# A minibinder and its interface with a DUF4258 protein

The starting design was a 94-residue minibinder that laid its β-sheet and adjoining loops against the target, a DUF4258 domain-containing protein from the Pseudomonas syringae group. All structures and outcomes described here were computed, and none was measured in an experiment.

Target sequence: MVSPIRIIGSIKSKEPLWTRQQLEDLVHVLAKDSSKVVFREHCLERLDERGVTAMEALRCLRRGSITKGPTYSKKHRNFEFRMSELPPRDIVCMVVAVNPSPEPGEIFAITVWEV

Starting binder sequence: MTKKEFEKAAERIRKKLEKALKKYKVSFSISPFYNEDIEEYGVIVSLESPDGHVAKLEYDFEKKTFDLNLYDPDEMAEDISEEEAEEILDEYLQ

Computed backbone of the complex, before any changes:
């Protein structure tokens, strides 16, 4: 049983119906197929600059949790959020985006850093 | 803000948070967060109690609010005040 999420500032049902947990589960499923993870050029530069391997980034997407957001972008028709692995492996952090409807296709890895 | 201005602000906030966190008998580390790509600036705190409770607290310089993540049980509070963060941590770590 998942505890209720305390999200301050969300008091209306006008927003998209995708929950943090649903998006997290979706990312875990999609990331099992590395061909569905699109690293933006900027993210690739950050991986190289910061000594983060693609496998470490993939592990974050496969096993991590959403630590900030999600936020919906009407312009891009996707959800954007921050992810990191669970402590104590929460060194690699990422900003990612997904469009979960109607047929989710790809994870966009926007940037990555270490804490 | 320049990297130098950020470092100065982050150090000031780090010292304030260290002082505030001493009342919780926890291990903690405080790290600056500077990301020009998405223009986010702040400080991230990792906390662990002797009982194994783990939390992450982030302060956003622009919003002047905290985000708090708890990891057993897994809960999240975004855009909360210092007072709200303290209330949650008081309950979670005690």
């Amino acid at each position: 049983m998942v505890s209720p999420i305390r999200i301050i500032g969300s008091i209306k049902s006008k927003e998209p119906l995708w929950t943090r947990q649903q998006l997290e589960d979706l990312v875990h499923v999609l990331a099992k197929d590395s061909s569905k993870v699109v690293f933006r050029e900027h993210c690739l530069e950050r991986l190289d600059e910061r000594g983060v391997t693609a496998m470490e980034a993939l592990r974050c997407l496969r096993r991590g949790s959403i630590t900030k957001g999600p936020t919906y972008s009407k312009k891009h028709r996707n959800f954007e959020f921050r992810m990191s692995e669970l402590p104590p492996r929460d060194i690699v952090c990422m900003v990612v985006a997904v469009n979960p409807s109607p047929e989710p296709g790809e994870i966009f890895a926007i940037t990555v850093w270490e804490v | 803000m320049t990297k130098k201005e950020f470092e100065k602000a982050a150090e000031r906030i780090r010292k304030k948070l260290e002082k505030a966190l001493k009342k919780y008998k926890v291990s903690f580390s405080i790290s600056p967060f500077y990301n020009e790509d998405i223009e986010e600036y702040g400080v991230i705190v990792s906390l662990e109690s002797p009982d194994g409770h783990v939390a992450k607290l982030e302060y956003d310089f622009e919003k002047k609010t905290f985000d708090l993540n708890l990891y057993d049980p897994d809960e999240m509070a975004e855009d909360i005040s210092e007072e709200e963060a303290e209330e949650i941590l008081d309950e979670y770590l005690q």

At one side of the interface, binder Phe33 on the first strand rested against target Trp113. In the following loop, binder Asp37 formed hydrogen bonds to target His42 and Thr111 and a salt bridge to target Arg46. Across the middle of the sheet, binder Glu40 and Glu58 both paired with target Arg82, and binder Asp67 paired with target Lys68.

A target loop carrying Leu86, Pro87 and Asp90 met binder Val54, Lys56 and Tyr71. Binder Asn69, Met76 and Glu78 lay along target residues 67 to 69. Like charges came close in two places: binder Lys63 near target Lys68, and binder Asp74 near target Glu24.

## The binder loop at position 74 and the middle of the sheet

Per the model, Asp74Lys enhanced recognition of the target. The binder's aspartate had placed a negative charge beside target Glu24, whereas lysine formed a salt bridge with it. Turning a repulsion into an attraction was the likely source of the gain, and this variant became the running best.

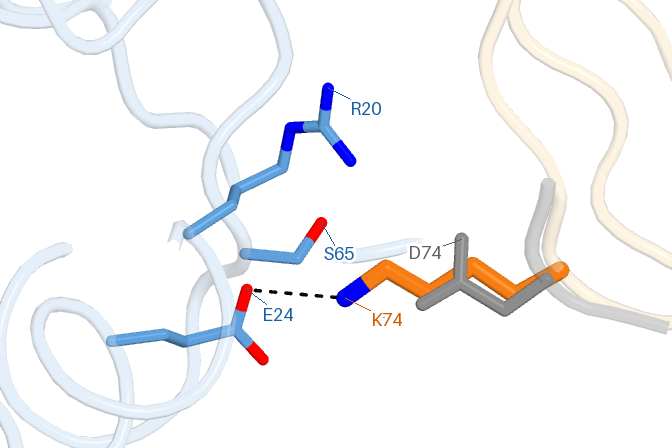
Asp74Lys is shown with the old side chain in gray, the new one in orange, and target Arg20, Glu24 and Ser65 in blue. These views use one predicted model apiece and draw its polar contacts as dashes; the text follows the consensus of the predictions, so the two can differ.

For Lys56His, the predicted verdict on binding was strongly unfavorable. On the binder's third strand, lysine had formed a salt bridge with target Asp90. Histidine, shorter and mostly uncharged, lay against target Thr67 instead, and binder Asn69 lost its hydrogen bond to that residue's backbone. The missing charge pair probably contributed to the setback, and Lys56 stayed.

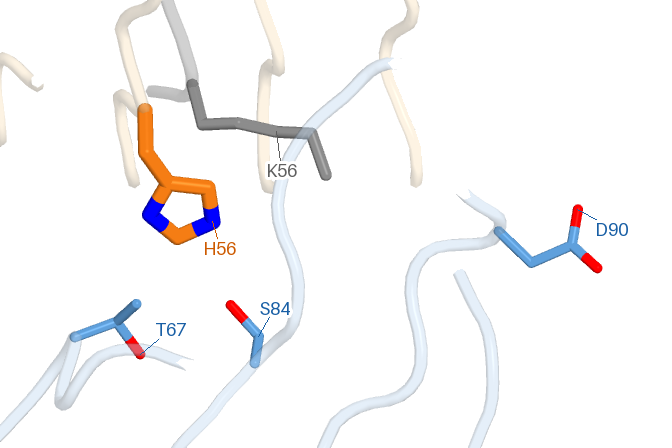
Lys56His is shown with target Thr67, Ser84 and Asp90.

Lys74Asn left the binder's modelled hold on the target about as it was in the running best. The loop gave up its salt bridge with target Glu24 and gained a hydrogen bond to target Ser65. Since a neutral residue did about as well as lysine, the earlier gain may have come mostly from removing the aspartate. Lys74 was retained.

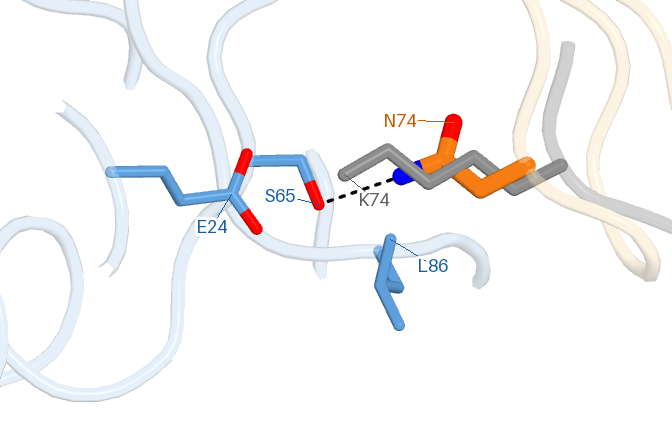
Lys74Asn is shown with target Glu24, Ser65 and Leu86.

When Glu58Gln was evaluated, it helped predicted binding. The third-strand glutamate had formed a salt bridge with target Arg82, which glutamine only grazed. Elsewhere, binder Phe33 gained contact with target Val115, and binder Lys74 left target Glu24 for a hydrogen bond to the backbone of target Ile66. With binder Glu40 already paired to the same arginine, a second acid may have added little to offset the cost of shedding its water. This variant became the running best.

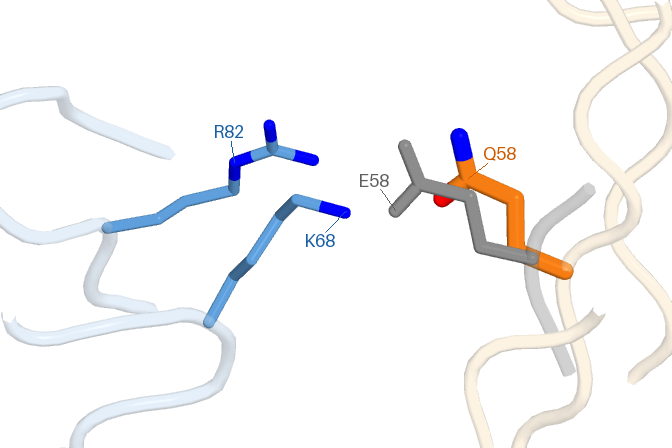
Glu58Gln is shown with target Lys68 and Arg82.

Lys56His, tried on this new background, was expected to weaken binding. Histidine now touched target Ile91, but the salt bridge to target Asp90 was again missing. That shared loss suggested that binder position 56 needed a positive charge with enough reach, and the change was dropped.

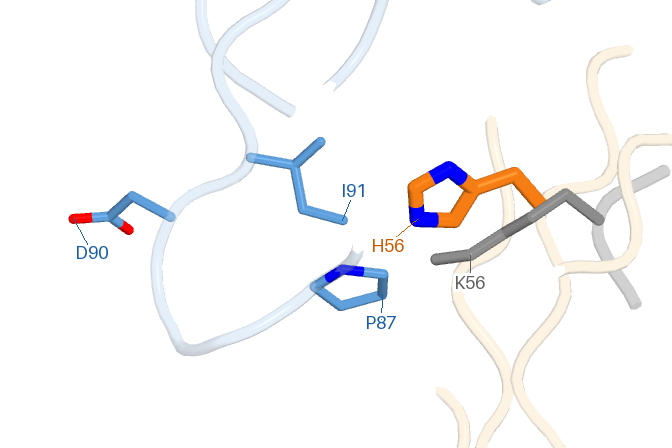
Lys56His is shown with target Pro87, Asp90 and Ile91.

According to the model, Leu47Ile + Lys56Arg improved recognition of the target. Arginine preserved the salt bridge with target Asp90 and also lay against target Pro87, as its long side chain and flat tip allow. Binder position 47, on the second strand, had no lasting target contact before or after. The contacts pointed to arginine, although this variant alone could not divide the credit. Both changes entered the running best.

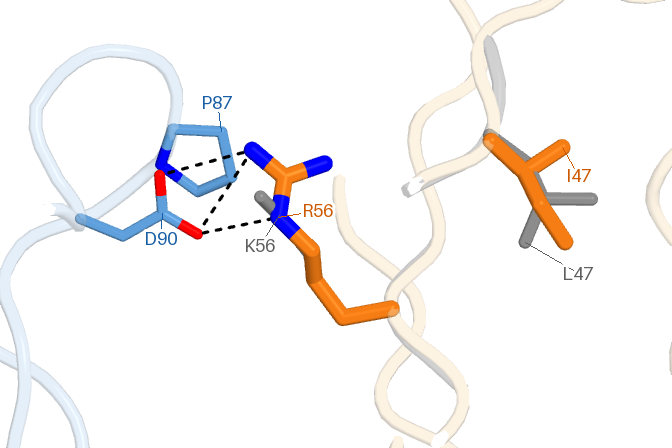
Leu47Ile + Lys56Arg is shown with target Pro87 and Asp90.

## The patch around target Trp113, and the binder's first helix

The computed verdict on Asn35Leu was strongly unfavorable. Asparagine on the binder's first strand had only brushed target Trp113, and leucine packed against it. However, binder Ile38 moved from that tryptophan to target Thr111, binder Asp37 stopped packing against that threonine, and binder Arg56 lost contact with target Pro87. The new hydrophobic contact seemed to cost more than it supplied, and it was not kept.

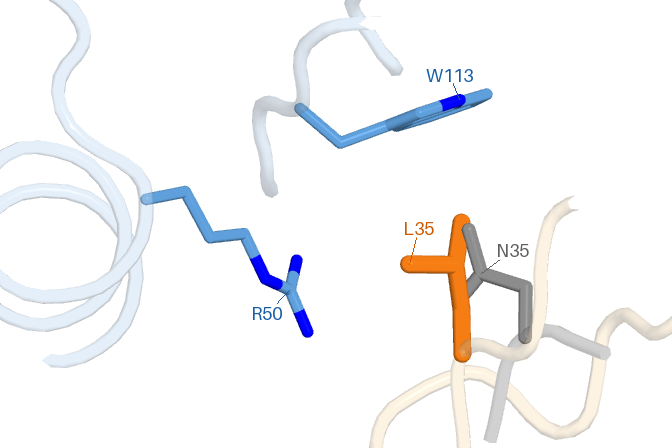
Asn35Leu is shown with target Arg50 and Trp113.

Asn35Leu + Val54Ser left the predicted hold far looser than in the running best. Leucine again met target Trp113, with the same losses at binder Asp37, Ile38 and Arg56. Serine on the third strand still touched target Pro87, as valine had. Because the leucine alone had already done so poorly, the serine's own effect could not be judged. Neither change was carried forward.

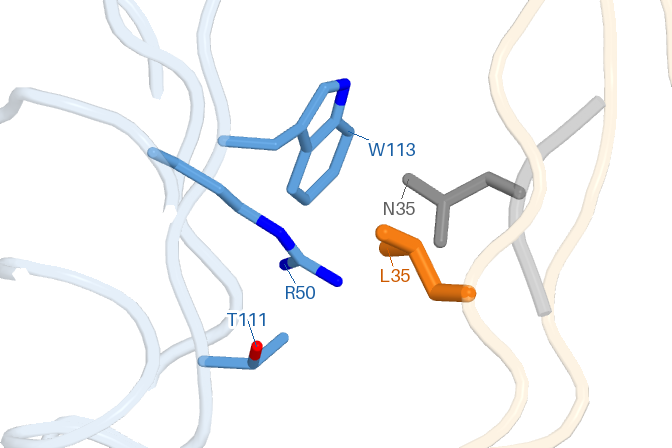
The Asn35Leu change of this pair is shown with target Arg50, Thr111 and Trp113.

Binding was next computed for Ile13Ser, which helped. Neither side chain at this position in the binder's first helix made a persistent target contact, and the only difference noted at the interface was that binder Lys74 stopped packing against target Ser65. The contacts did not explain the gain. This variant became the running best.

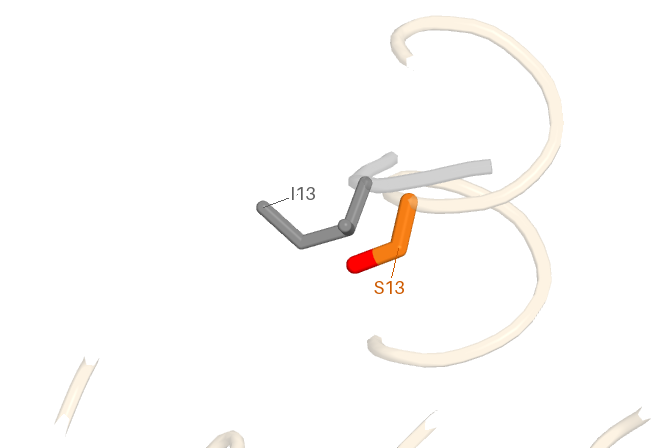
Ile13Ser is shown with no target residue near enough to be drawn.

Asn35Leu, repeated with binder Ser13 in place, was expected to weaken binding. Leucine once more settled on target Trp113, while this time binder Phe33 lost target Val115 and binder Asp37 lost its packing against target Arg46. Every variant with this leucine had cost Asp37 some packing, which suggested that it disturbed the neighboring loop. Binder Asn35 stayed.

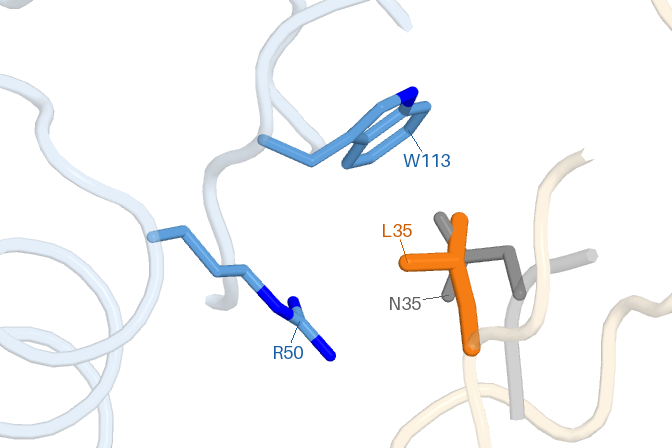
Asn35Leu is shown beside target Arg50 and Trp113.

Per the model, Ile38Tyr greatly impaired recognition of the target. The loop isoleucine had rested on target Trp113, whereas tyrosine reached target Val95 and hydrogen-bonded to target Glu80. The binder shifted, and its Glu36 paired with target Arg46 and Arg50 while its Asp37 lost the bridge to the latter. The larger ring probably did not fit the original pose, and Ile38 was kept.

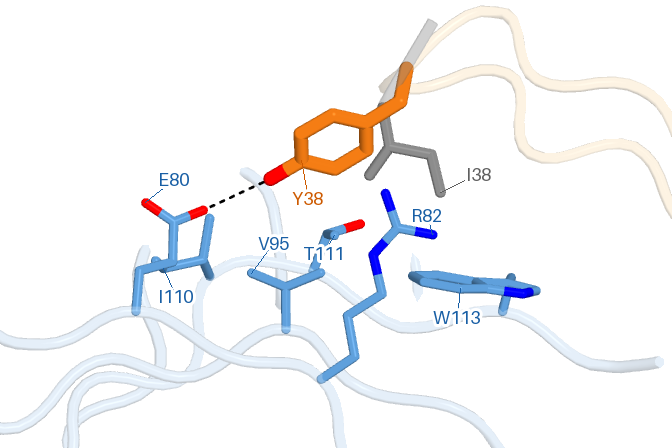
Ile38Tyr is shown with target residues including Glu80, Val95 and Trp113.

For Phe33Ala, the predicted verdict was strongly unfavorable. The binder's phenyl ring had covered target Trp113 and Val115, and alanine kept no stable contact with the target. Binder Ser31 and Asn35 picked up contacts on this patch, but small polar groups were apparently poor substitutes for a broad nonpolar ring. Phe33 remained.

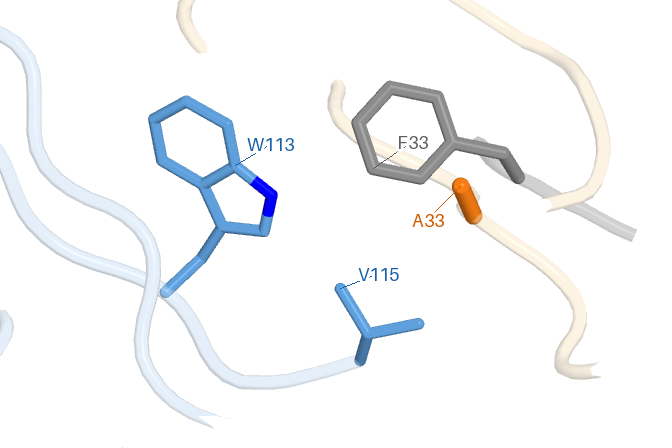
Phe33Ala is shown with target Trp113 and Val115.

## The charged contacts and the target's Pro87 loop

Asp67Gln made the modelled hold much looser than in the running best. On the binder's fourth strand, aspartate had formed a salt bridge with target Lys68. Glutamine still touched that lysine and hydrogen-bonded to the backbone of target Thr67, while binder Glu40 gained a bridge to the lysine. These contacts apparently could not replace the original charge pair, and Asp67 was retained.

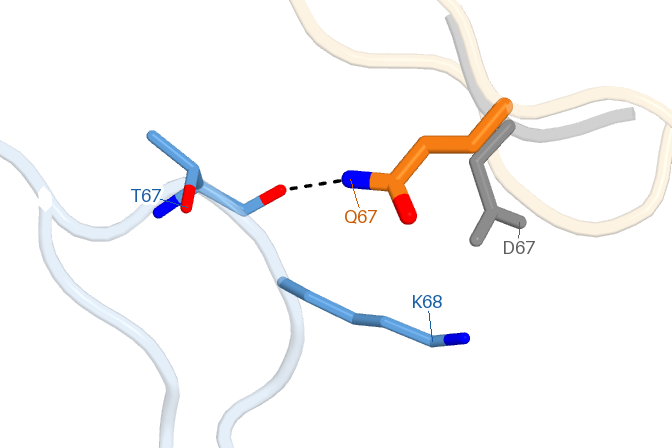
Asp67Gln is shown with target Thr67 and Lys68.

On evaluation, Glu40Lys hurt predicted binding badly. The second-strand glutamate had paired with target Arg82, whereas lysine brought a like charge and hardly reached it. Binder Gln58 gained a hydrogen bond to that arginine, but binder Phe33 and Asp37 each lost some packing. Charge reversal probably suited this basic surface poorly, and the variant was set aside.

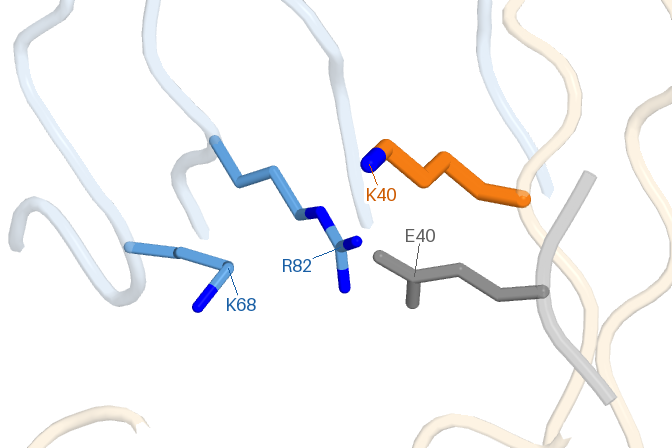
Glu40Lys is shown with target Lys68 and Arg82.

Asp37Ser was expected to weaken binding severely. In the running best, this loop aspartate hydrogen-bonded to target His42 and Thr111 and formed salt bridges with target Arg46 and Arg50. With serine, the binder could not be placed reliably, so no new contacts could be described. A small neutral hydroxyl presumably could not sustain that network, and Asp37 stayed.

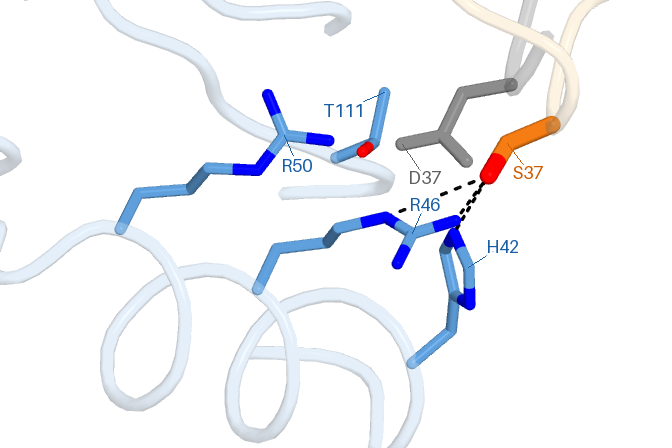
Asp37Ser is shown with target His42, Arg46, Arg50 and Thr111.

In the model, Asp37His greatly impaired recognition of the target. Again no trustworthy arrangement of the complex emerged. Histidine can form hydrogen bonds, but like serine it offers no negative charge to the target's arginines. Together these variants suggested that the carboxylate anchored the binder, and the running best was unchanged.

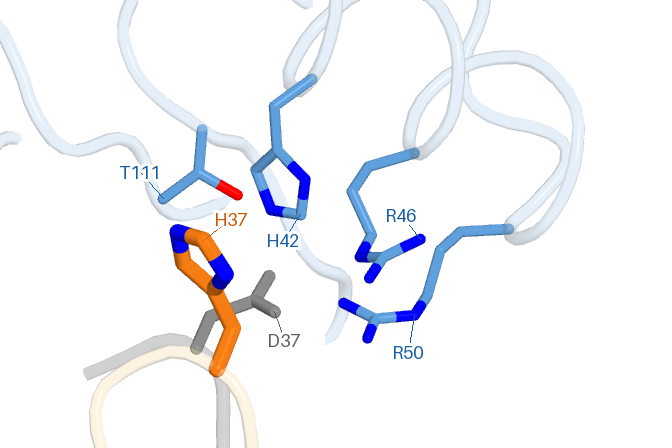
Asp37His is shown with target His42, Arg46, Arg50 and Thr111.

The computed verdict on Arg56Lys was unfavorable. Lysine kept both the salt bridge with target Asp90 and the packing against target Pro87, so the contacts alone did not explain the difference. Arginine's broader guanidinium group may have made the same interactions more effectively. Because binder Ile47 was still present, this reversal showed that the model preferred arginine in its own right, and Arg56 was kept.

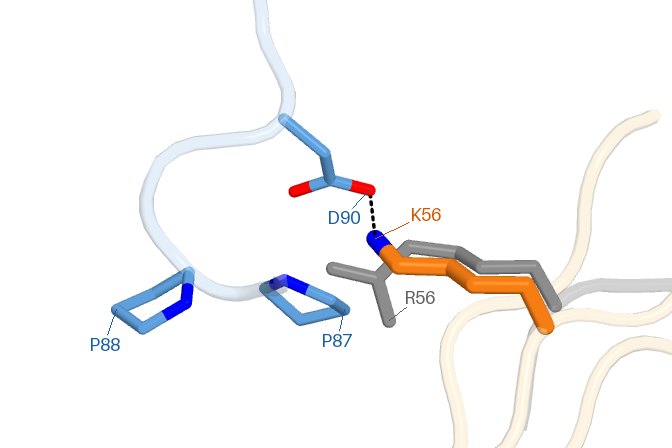
Arg56Lys is shown with target Pro87, Pro88 and Asp90.

Glu40Gly left the predicted hold far looser than in the running best. The bridge to target Arg82 disappeared and the binder shifted, with its Phe33 losing target Val115 and its Asp37 losing the bridge to target Arg50. Glycine can also destabilize a strand, but the loss shared with Glu40Lys made the missing acid the simpler explanation. Glu40 remained.

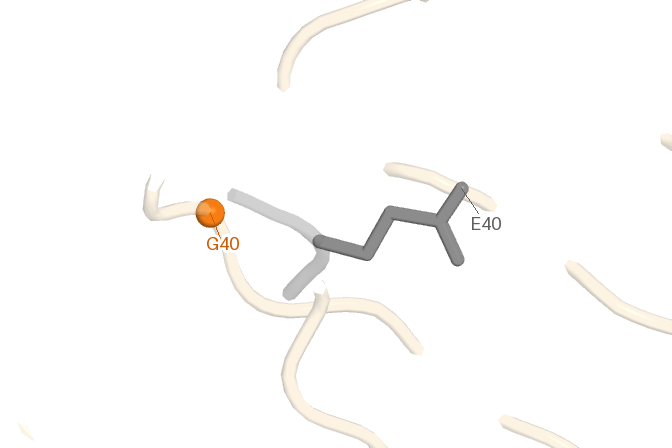
Glu40Gly is shown with the old binder laid onto the new pose and no target residue near enough to be drawn.

Binding was computed for Tyr71Phe, which hurt it greatly. The fourth-strand tyrosine had lain against target Leu86 and Pro87, whereas phenylalanine lay against target Thr67 and Leu86. Binder Arg56 also lost target Pro87 and Asp90, hydrogen-bonding to target Ser84 instead. Although the tyrosine hydroxyl showed no hydrogen bond to the target, it may have helped position both its own ring and the arginine. Tyr71 was retained.

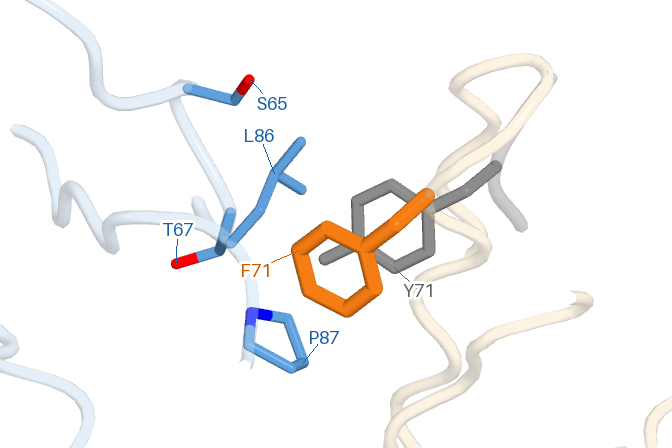
Tyr71Phe is shown with target Ser65, Thr67, Leu86 and Pro87.

## The interface as a whole

The best design overall carried Ile13Ser + Leu47Ile + Lys56Arg + Glu58Gln + Asp74Lys. It was predicted to bind far better than the starting design, and its interface was modelled with confidence.

Final binder sequence: MTKKEFEKAAERSRKKLEKALKKYKVSFSISPFYNEDIEEYGVIVSIESPDGHVARLQYDFEKKTFDLNLYDPKEMAEDISEEEAEEILDEYLQ

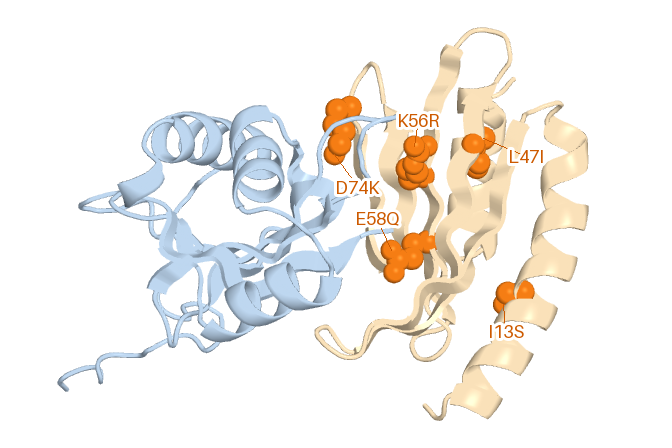
The final complex is shown with the target in pale blue, the binder in pale orange, and side chains that differ from the start as orange spheres.

The predictions favored a binder with acids placed against the target's basic residues: Asp37 against target Arg46 and Arg50, Glu40 against target Arg82, and Asp67 against target Lys68. They also favored nonpolar cover for the target's Trp113 and Val115 patch, supplied by the ring of binder Phe33 with the compact Ile38 beside it. At the target's Pro87 and Asp90 loop, they preferred a long positive side chain at binder position 56, arginine over lysine, together with tyrosine at binder position 71.

Acids were not favored everywhere. Binder position 58 did better as a neutral amide despite losing a salt bridge, and position 74, near target Glu24, was suited by lysine or asparagine. Binder Ser13 was favored for reasons the contacts did not reveal, and Ile47 was never tested alone. The predictions argued against removing the anchoring acids, the Phe33 ring or the Tyr71 hydroxyl. They also disfavored leucine at binder position 35, tyrosine at 38 and histidine at 56, each of which gained a new contact while giving up established ones.